# Designing a minibinder for NrdR

The target is the transcriptional repressor NrdR.

Target sequence: MKCPYCSSPDSRVINSRPSDDGASIRRRRECLTCTRRFTTYERAQLEPLMVVKRSGVREAFNPDKLLRGLALASEKRPVEEAALRTFAYSFEDEVQGGEIPTEEIGRRAMTFLRPLDDVAYIRFASVYRDFDSLERFIEEIRGLKGHEDEAPKSDPA

Starting binder: MSERLLMYQKAYEEVFRELKETGDSSEEARRLREEYERFKENGDYDEDKLIKAILKIVRYLQSN

Predicted starting complex, target first:
Amino acid sequence: MKCPYCSSPDSRVINSRPSDDGASIRRRRECLTCTRRFTTYERAQLEPLMVVKRSGVREAFNPDKLLRGLALASEKRPVEEAALRTFAYSFEDEVQGGEIPTEEIGRRAMTFLRPLDDVAYIRFASVYRDFDSLERFIEEIRGLKGHEDEAPKSDPA
Amino acid sequence: MSERLLMYQKAYEEVFRELKETGDSSEEARRLREEYERFKENGDYDEDKLIKAILKIVRYLQSN
């Protein structure tokens, strides 16, 4: 660890303890060259959430892309923009495992929209699901209160 | 957008056909038929209006 005062690489750890939230380790160090003391923090570096496309291609989750798709579906609807933003930006914190299929993102977004506005839900589902028949689209509408989601043909807008 | 709008239009026609097949003479069925006729007359298609119209017919058919 390079000393911030004299640039010496030689220091020793005097004390270590978890930070208040337990997410990092606070270490006190003493430089072996200049004897000054300084504090360092050790934190885990999180990998981004990876989205797995139907093709098998992986890309980093983009909360702005999800937010844009939700906003388009909710245009002129009584849906709070703040709620859309909160959902899109908190999404990574709620997902475990580091990878998620594209269809799971869409399913969670539709579950989020369903109690908020029927029209916004249907608009999002029609873009996201890219229904291959009128019957599937009508069945989705019929099953709003409990129908299982279909796998999407395209990513969320 | 025209492809999705066409799907909504075709879905509206399909659920309206189902409504007609019921033969219902209720006040609500009459209002739904009038709404469809206005849609066909005007030709001014809005995604929100189409989706709401489809929902109204589907919910009516499910409750009757």

All structures and binding outcomes here are a computer model's predictions, not measurements.

## The first helix and the target surface around L134

What does K10G do to the starting binder, our first reference, whose lysine rests against target L134? Predicted affinity hardly changes. Glycine only grazes L134, which suggests that the lysine's contact contributes little. The reference stays as it is.

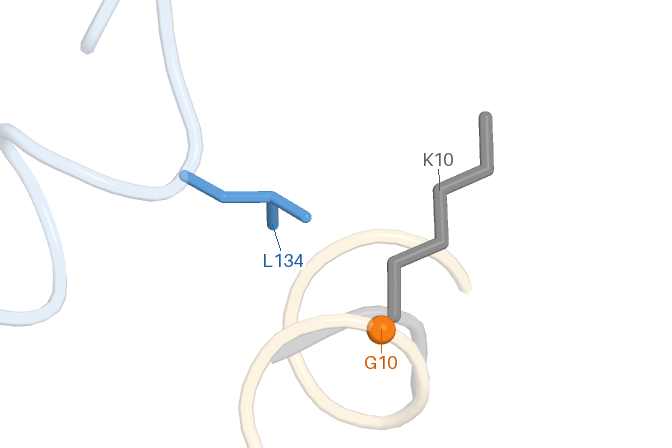
K10G beside target L134, with the old side chain in gray, the new residue in orange and the target in blue. Only one of the repeated predictions is pictured each time, with dashes for its possible hydrogen bonds; only those that persist from model to model count as bonds in the text.

What about A11L/I54E, where the alanine touches target F137 and I138 and the isoleucine touches target I141? The calculation strongly disfavors this design and finds no reliable bound arrangement. Leucine may crowd a tight space, or glutamate may bury a charge against a hydrophobic surface.

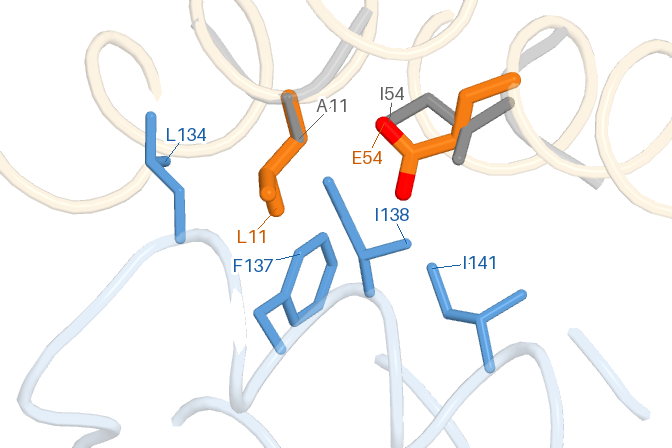
A11L/I54E laid onto the reference pose, with target L134, F137, I138 and I141.

How does M7F/E14R fare, given that the methionine contacts target F137 and the glutamate target I138? Predicted affinity is higher, and this design becomes the reference. F7 reaches target S133 and L134 as well as F137, while R14 still lies against I138. Broader aromatic packing is a plausible reason, though either mutation could contribute.

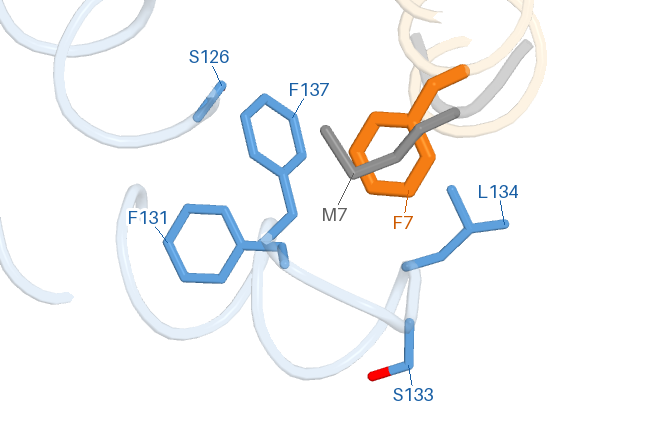
M7F among target S126, F131, S133, L134 and F137.

What if F7M/K10Y replaces that ring, which covers target S133, L134 and F137, along with the lysine on L134? The design is far less likely to bind, by the model, and its placement is uncertain. Methionine is compatible with the starting complex, so the bulky tyrosine may add to the cost of losing the ring.

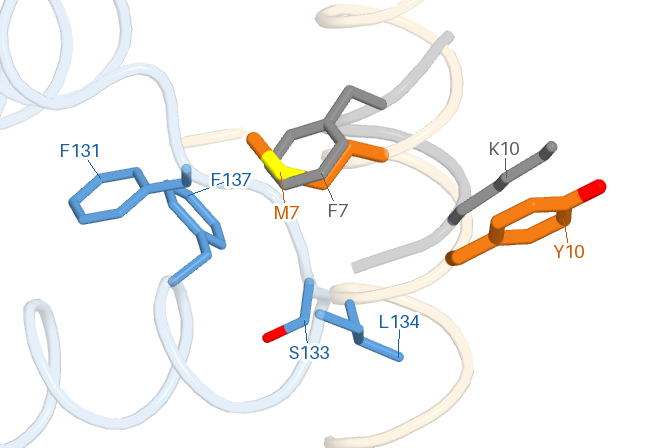
F7M/K10Y near target F131, S133, L134 and F137.

## The charged rim around target R77 and R142

Is there room for V15Y/D48Y, replacing a valine against target I138 and an aspartate paired with target R77? The modelled interaction gets much weaker, with no dependable pose to inspect. Crowding at binder position 15 and loss of the salt bridge are both possible causes.

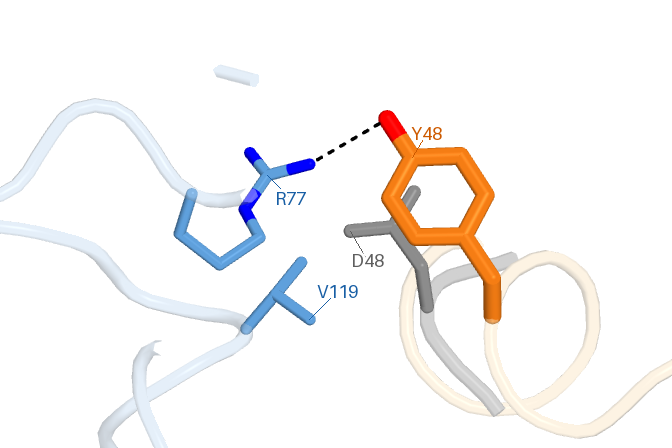
D48Y beside target R77 and V119.

What follows from R17Q/K52E, when the arginine has no lasting target contact and the lysine lies on target V119, near R77? The calculation favors the pair, and both mutations join the reference. Q17 remains out of contact, while E52 forms a salt bridge with target R77. Turning repulsion into attraction is the likely explanation, although K52E is not tested alone.

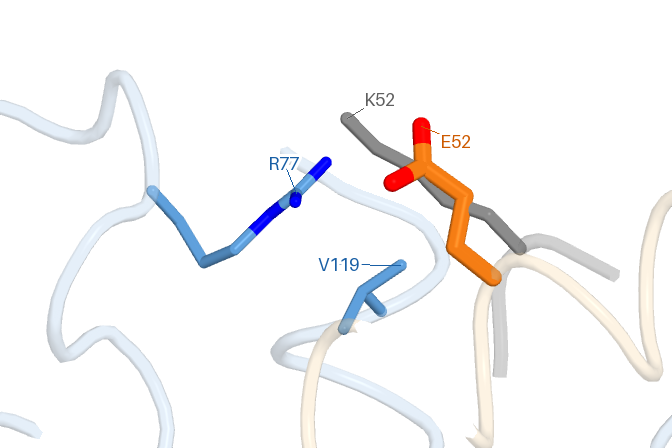
K52E beside target R77 and V119.

Does E18D matter, shortening the acid that pairs with target R142? Predicted affinity is lower. Aspartate keeps the salt bridge, so the contacts do not explain the loss; the shorter side chain may make it in a less comfortable geometry.

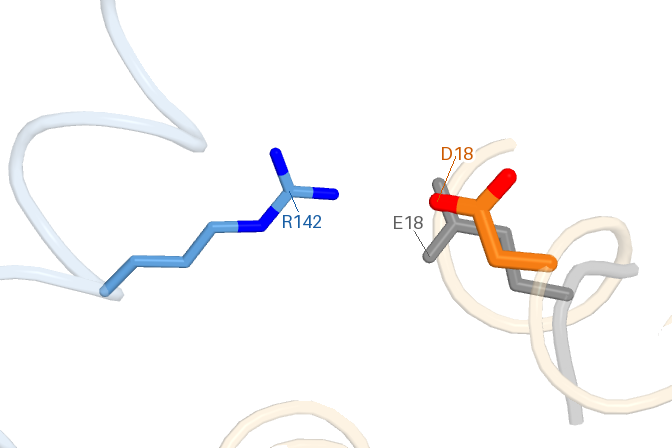
E18D facing target R142.

What happens with R4V/R14E, where R4 touches target V127, and R14 rests on target I138 and by now pairs with E135? The modelled interaction gets weaker. V4 loses steady contact, E14 keeps I138 but not the salt bridge, and binder D48 switches from target R77 to R123. Lost reach at position 4 or an acid near E135 could be responsible.

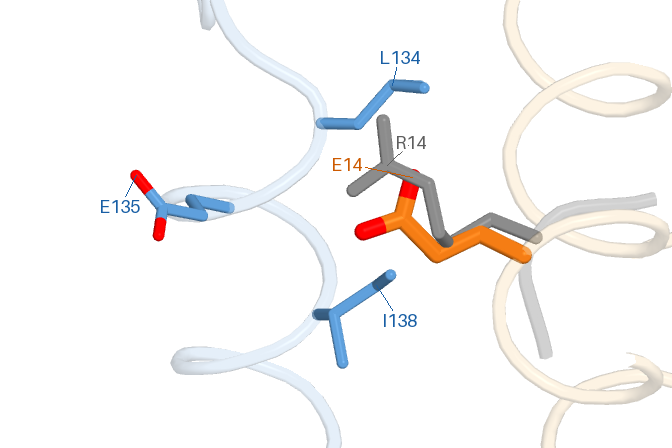
R14E with target L134, E135 and I138.

## The third helix and the target surface around I122

How does the binder respond to E18W/I51Q, which changes the partner of target R142 and an isoleucine nestled against target V119, I122 and R123? The pair is predicted to be severely damaging, and the model cannot place the binder with confidence. A polar amide probably suits that largely hydrophobic site poorly, but the large tryptophan may also interfere.

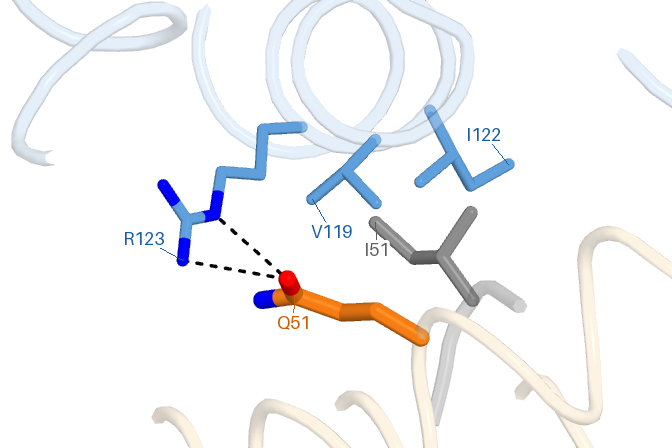
I51Q among target V119, I122 and R123.

And F7L/Q62A, replacing the ring on target S133, L134 and F137 and a glutamine that touches target R142 and K145 and hydrogen-bonds to the R142 backbone? Predicted affinity is much lower. L7 contacts target F131, L134 and F137, while A62 retains only K145. The loss may come from the missing ring, the missing hydrogen bond or both.

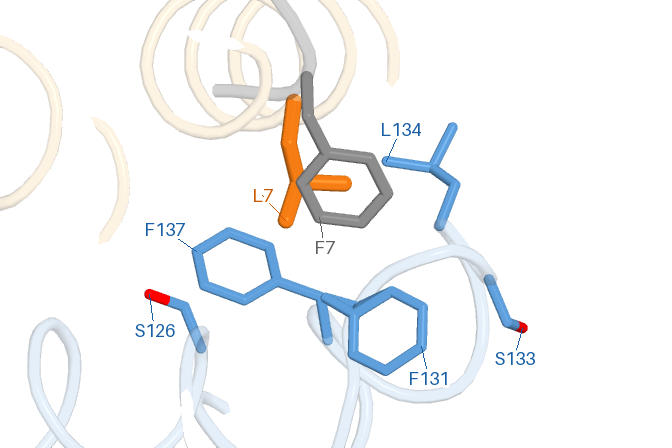
F7L among target S126, F131, S133, L134 and F137.

What comes of L55I, which reshapes a leucine lying against target D118, I122 and I141? The modelled interaction gets stronger, making this the new reference. I55 keeps D118 and I141 and trades I122 for target V119 and L144, while binder I54 settles against target F137 and I141. The two side chains are the same size, so the gain probably reflects a better fit from branching nearer the backbone.

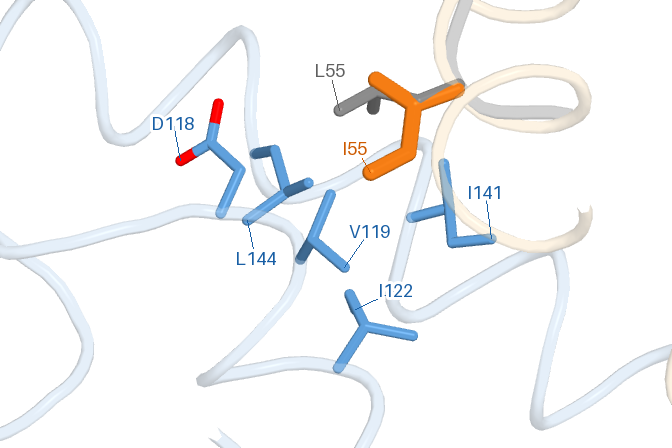
L55I with target D118, V119, I122, I141 and L144.

## The patch around target F137 and its edges

What is the effect of F7V/Y8E, where the phenylalanine spans target S133, L134 and F137 and the tyrosine meets target S126 and F137? The calculation disfavors it. Each new side chain touches only F137, suggesting that smaller residues cannot cover this surface as the rings do.

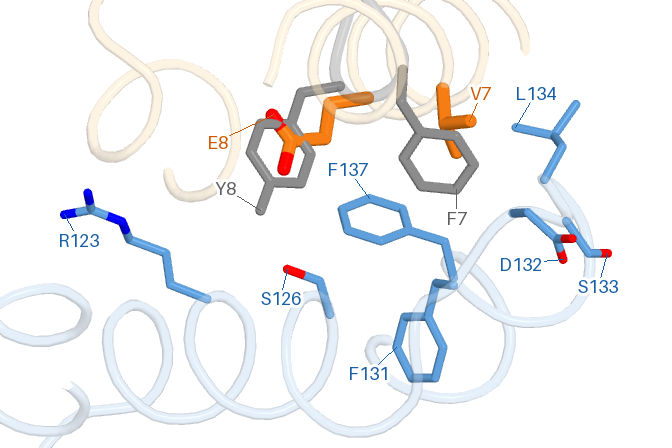
F7V/Y8E near target S126, S133, L134 and F137.

How about I54L/Q62E, altering the isoleucine on target F137 and I141 and the glutamine that meets target K145 and the R142 backbone? By the model, this design is less likely to bind. L54 keeps the same partners, while E62 gains a salt bridge to R142 but loses the backbone hydrogen bond and K145. The charge pair may be a poor exchange, or leucine may fit less well.

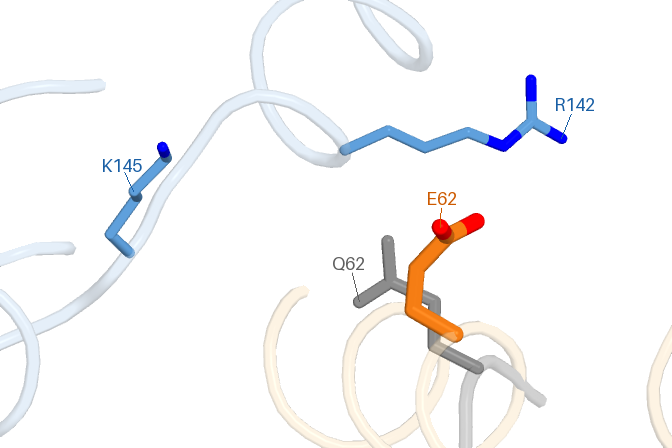
Q62E beside target R142 and K145.

Does K10R make a difference where the lysine leans on target L134? The mutation is predicted to be tolerated, without clear gain, and is not kept. Arginine makes the same contact, consistent with an undemanding position.

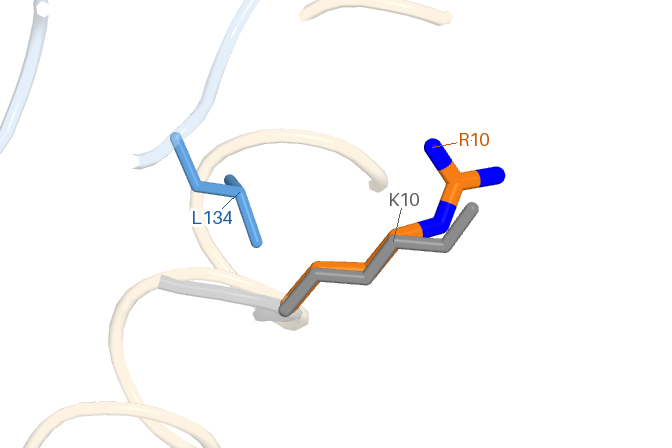
K10R beside target L134.

What if E18M puts a neutral side chain in place of the acid paired with target R142? Predicted affinity stays about level, and the reference is unchanged. Methionine just brushes R142, binder Q62 gains contact with that arginine, and binder R4 loses its hold on target S126 and V127. The salt bridge appears dispensable, perhaps because other packing compensates.

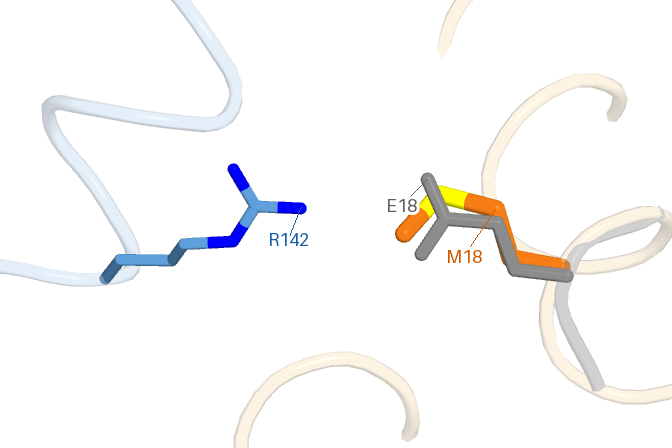
E18M facing target R142.

How does F7E alone affect the contact with target S133, L134 and F137? The modelled interaction weakens. Glutamate scarcely reaches L134, and binder I54 loses target F137. This single mutation shows that the model prefers the ring here, probably because it covers hydrophobic surface and supports neighboring packing.

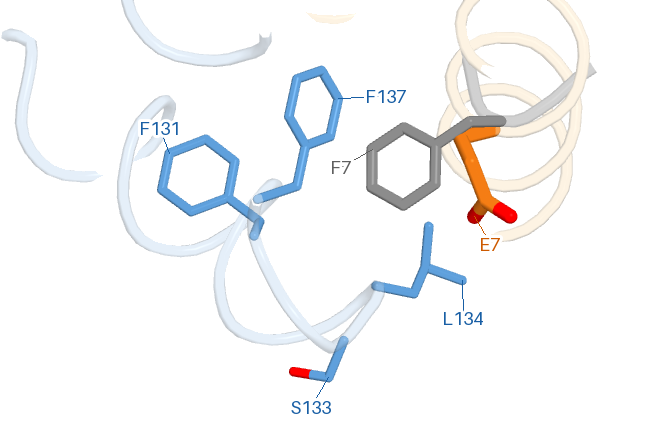
F7E among target F131, S133, L134 and F137.

What does F7W/E52M do, enlarging that same ring and replacing the glutamate that pairs with target R77 and touches V119? Predicted affinity falls sharply. W7 contacts target F131, S133 and L134 but not F137; M52 keeps V119 without the salt bridge, although binder D48 picks up R77. A misfitting ring and the lost charge could each contribute.

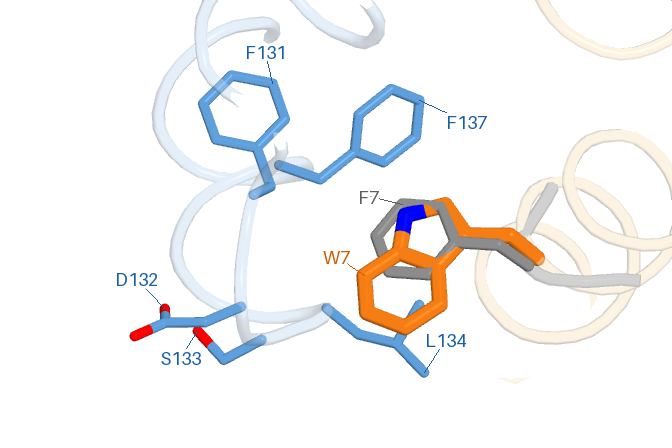
F7W among target F131, D132, S133, L134 and F137.

Where does L5E/K10R lead, given a leucine with no stable target contact and a lysine on target L134? The calculation rates it about level with the reference, which is retained. E5 stays out of the interface and R10 still touches L134, which probably explains the indifference.

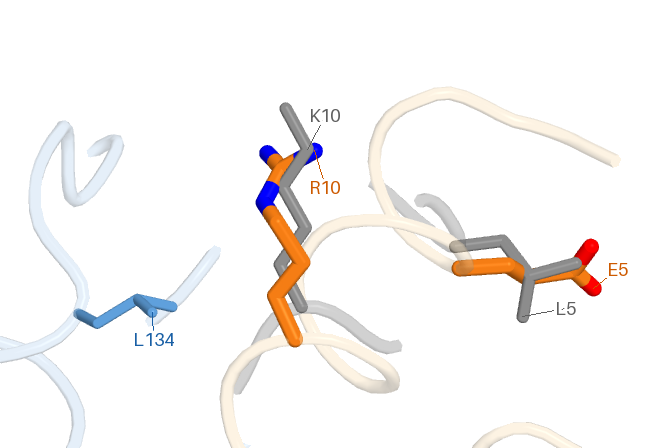
L5E/K10R with target L134.

What of R4N/Y8R, where the arginine touches target V127 and hydrogen-bonds to the S126 backbone, and the tyrosine lies on target S126 and F137? The pair is predicted to be very damaging. N4 makes no lasting contact, R8 keeps only F137, and binder E47 and D48 lose packing against target R123 and K76, respectively. Loosening the grip around S126 may disturb the wider interface.

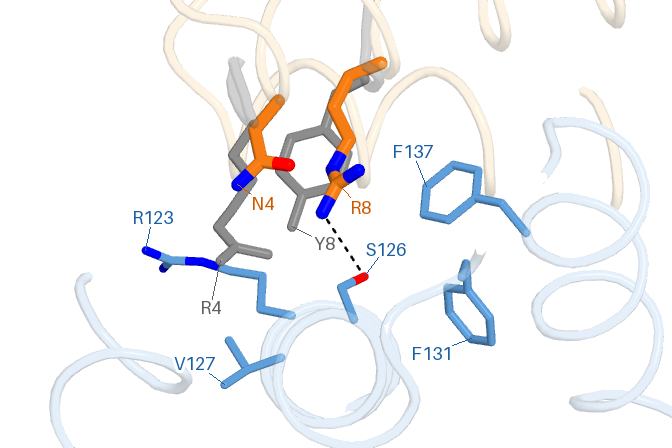
R4N/Y8R near target R123, S126, V127, F131 and F137.

## The whole interface

The best design carries M7F/E14R/R17Q/K52E/L55I, and its predicted affinity is far higher than that of the starting binder.

Final sequence: MSERLLFYQKAYERVFQELKETGDSSEEARRLREEYERFKENGDYDEDKLIEAIIKIVRYLQSN

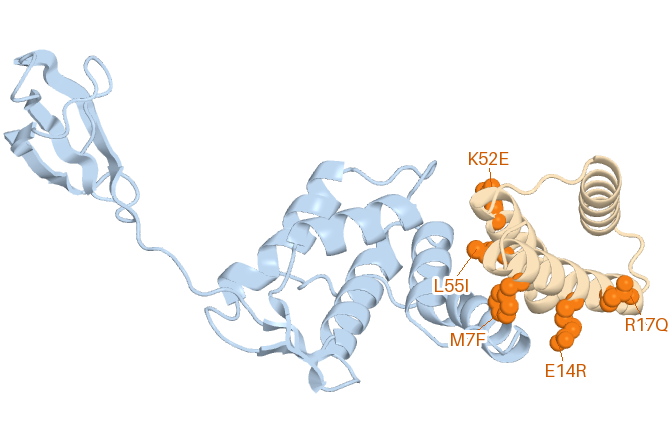
The final complex, with NrdR in pale blue, the binder in pale orange and side chains that differ from the start as orange spheres.

What does NrdR want from a binder? The predictions favor a closely fitted hydrophobic core. On the binder's first helix, that means phenylalanine at position 7, with Y8 and a small A11, around target F137. On the third, it means I51, I54, I55 and V58 along the surface formed by target V119, I122, I141 and L144. The evidence is most direct for F7 and I55, where single mutations isolate the effect.

Around that core, the favored designs match the target's charges: binder D46, E47 and E52 face target K76, R123 and R77, and binder R59 faces target D118 and E148, though of these binder positions only 52 is varied. They also keep binder R14 against target I138, and binder R4 and Q62 for hydrogen bonds to the target backbone. Binder position 10 accepts glycine or arginine, and position 18 accepts methionine but fares worse with aspartate.

The predictions argue against an acid at binder position 7. With less certainty, because the mutations come in pairs, they also discourage other replacements of F7 or Y8, polar residues at 51 and 54, extra bulk at 11 and 15, and a positive charge beside target R77.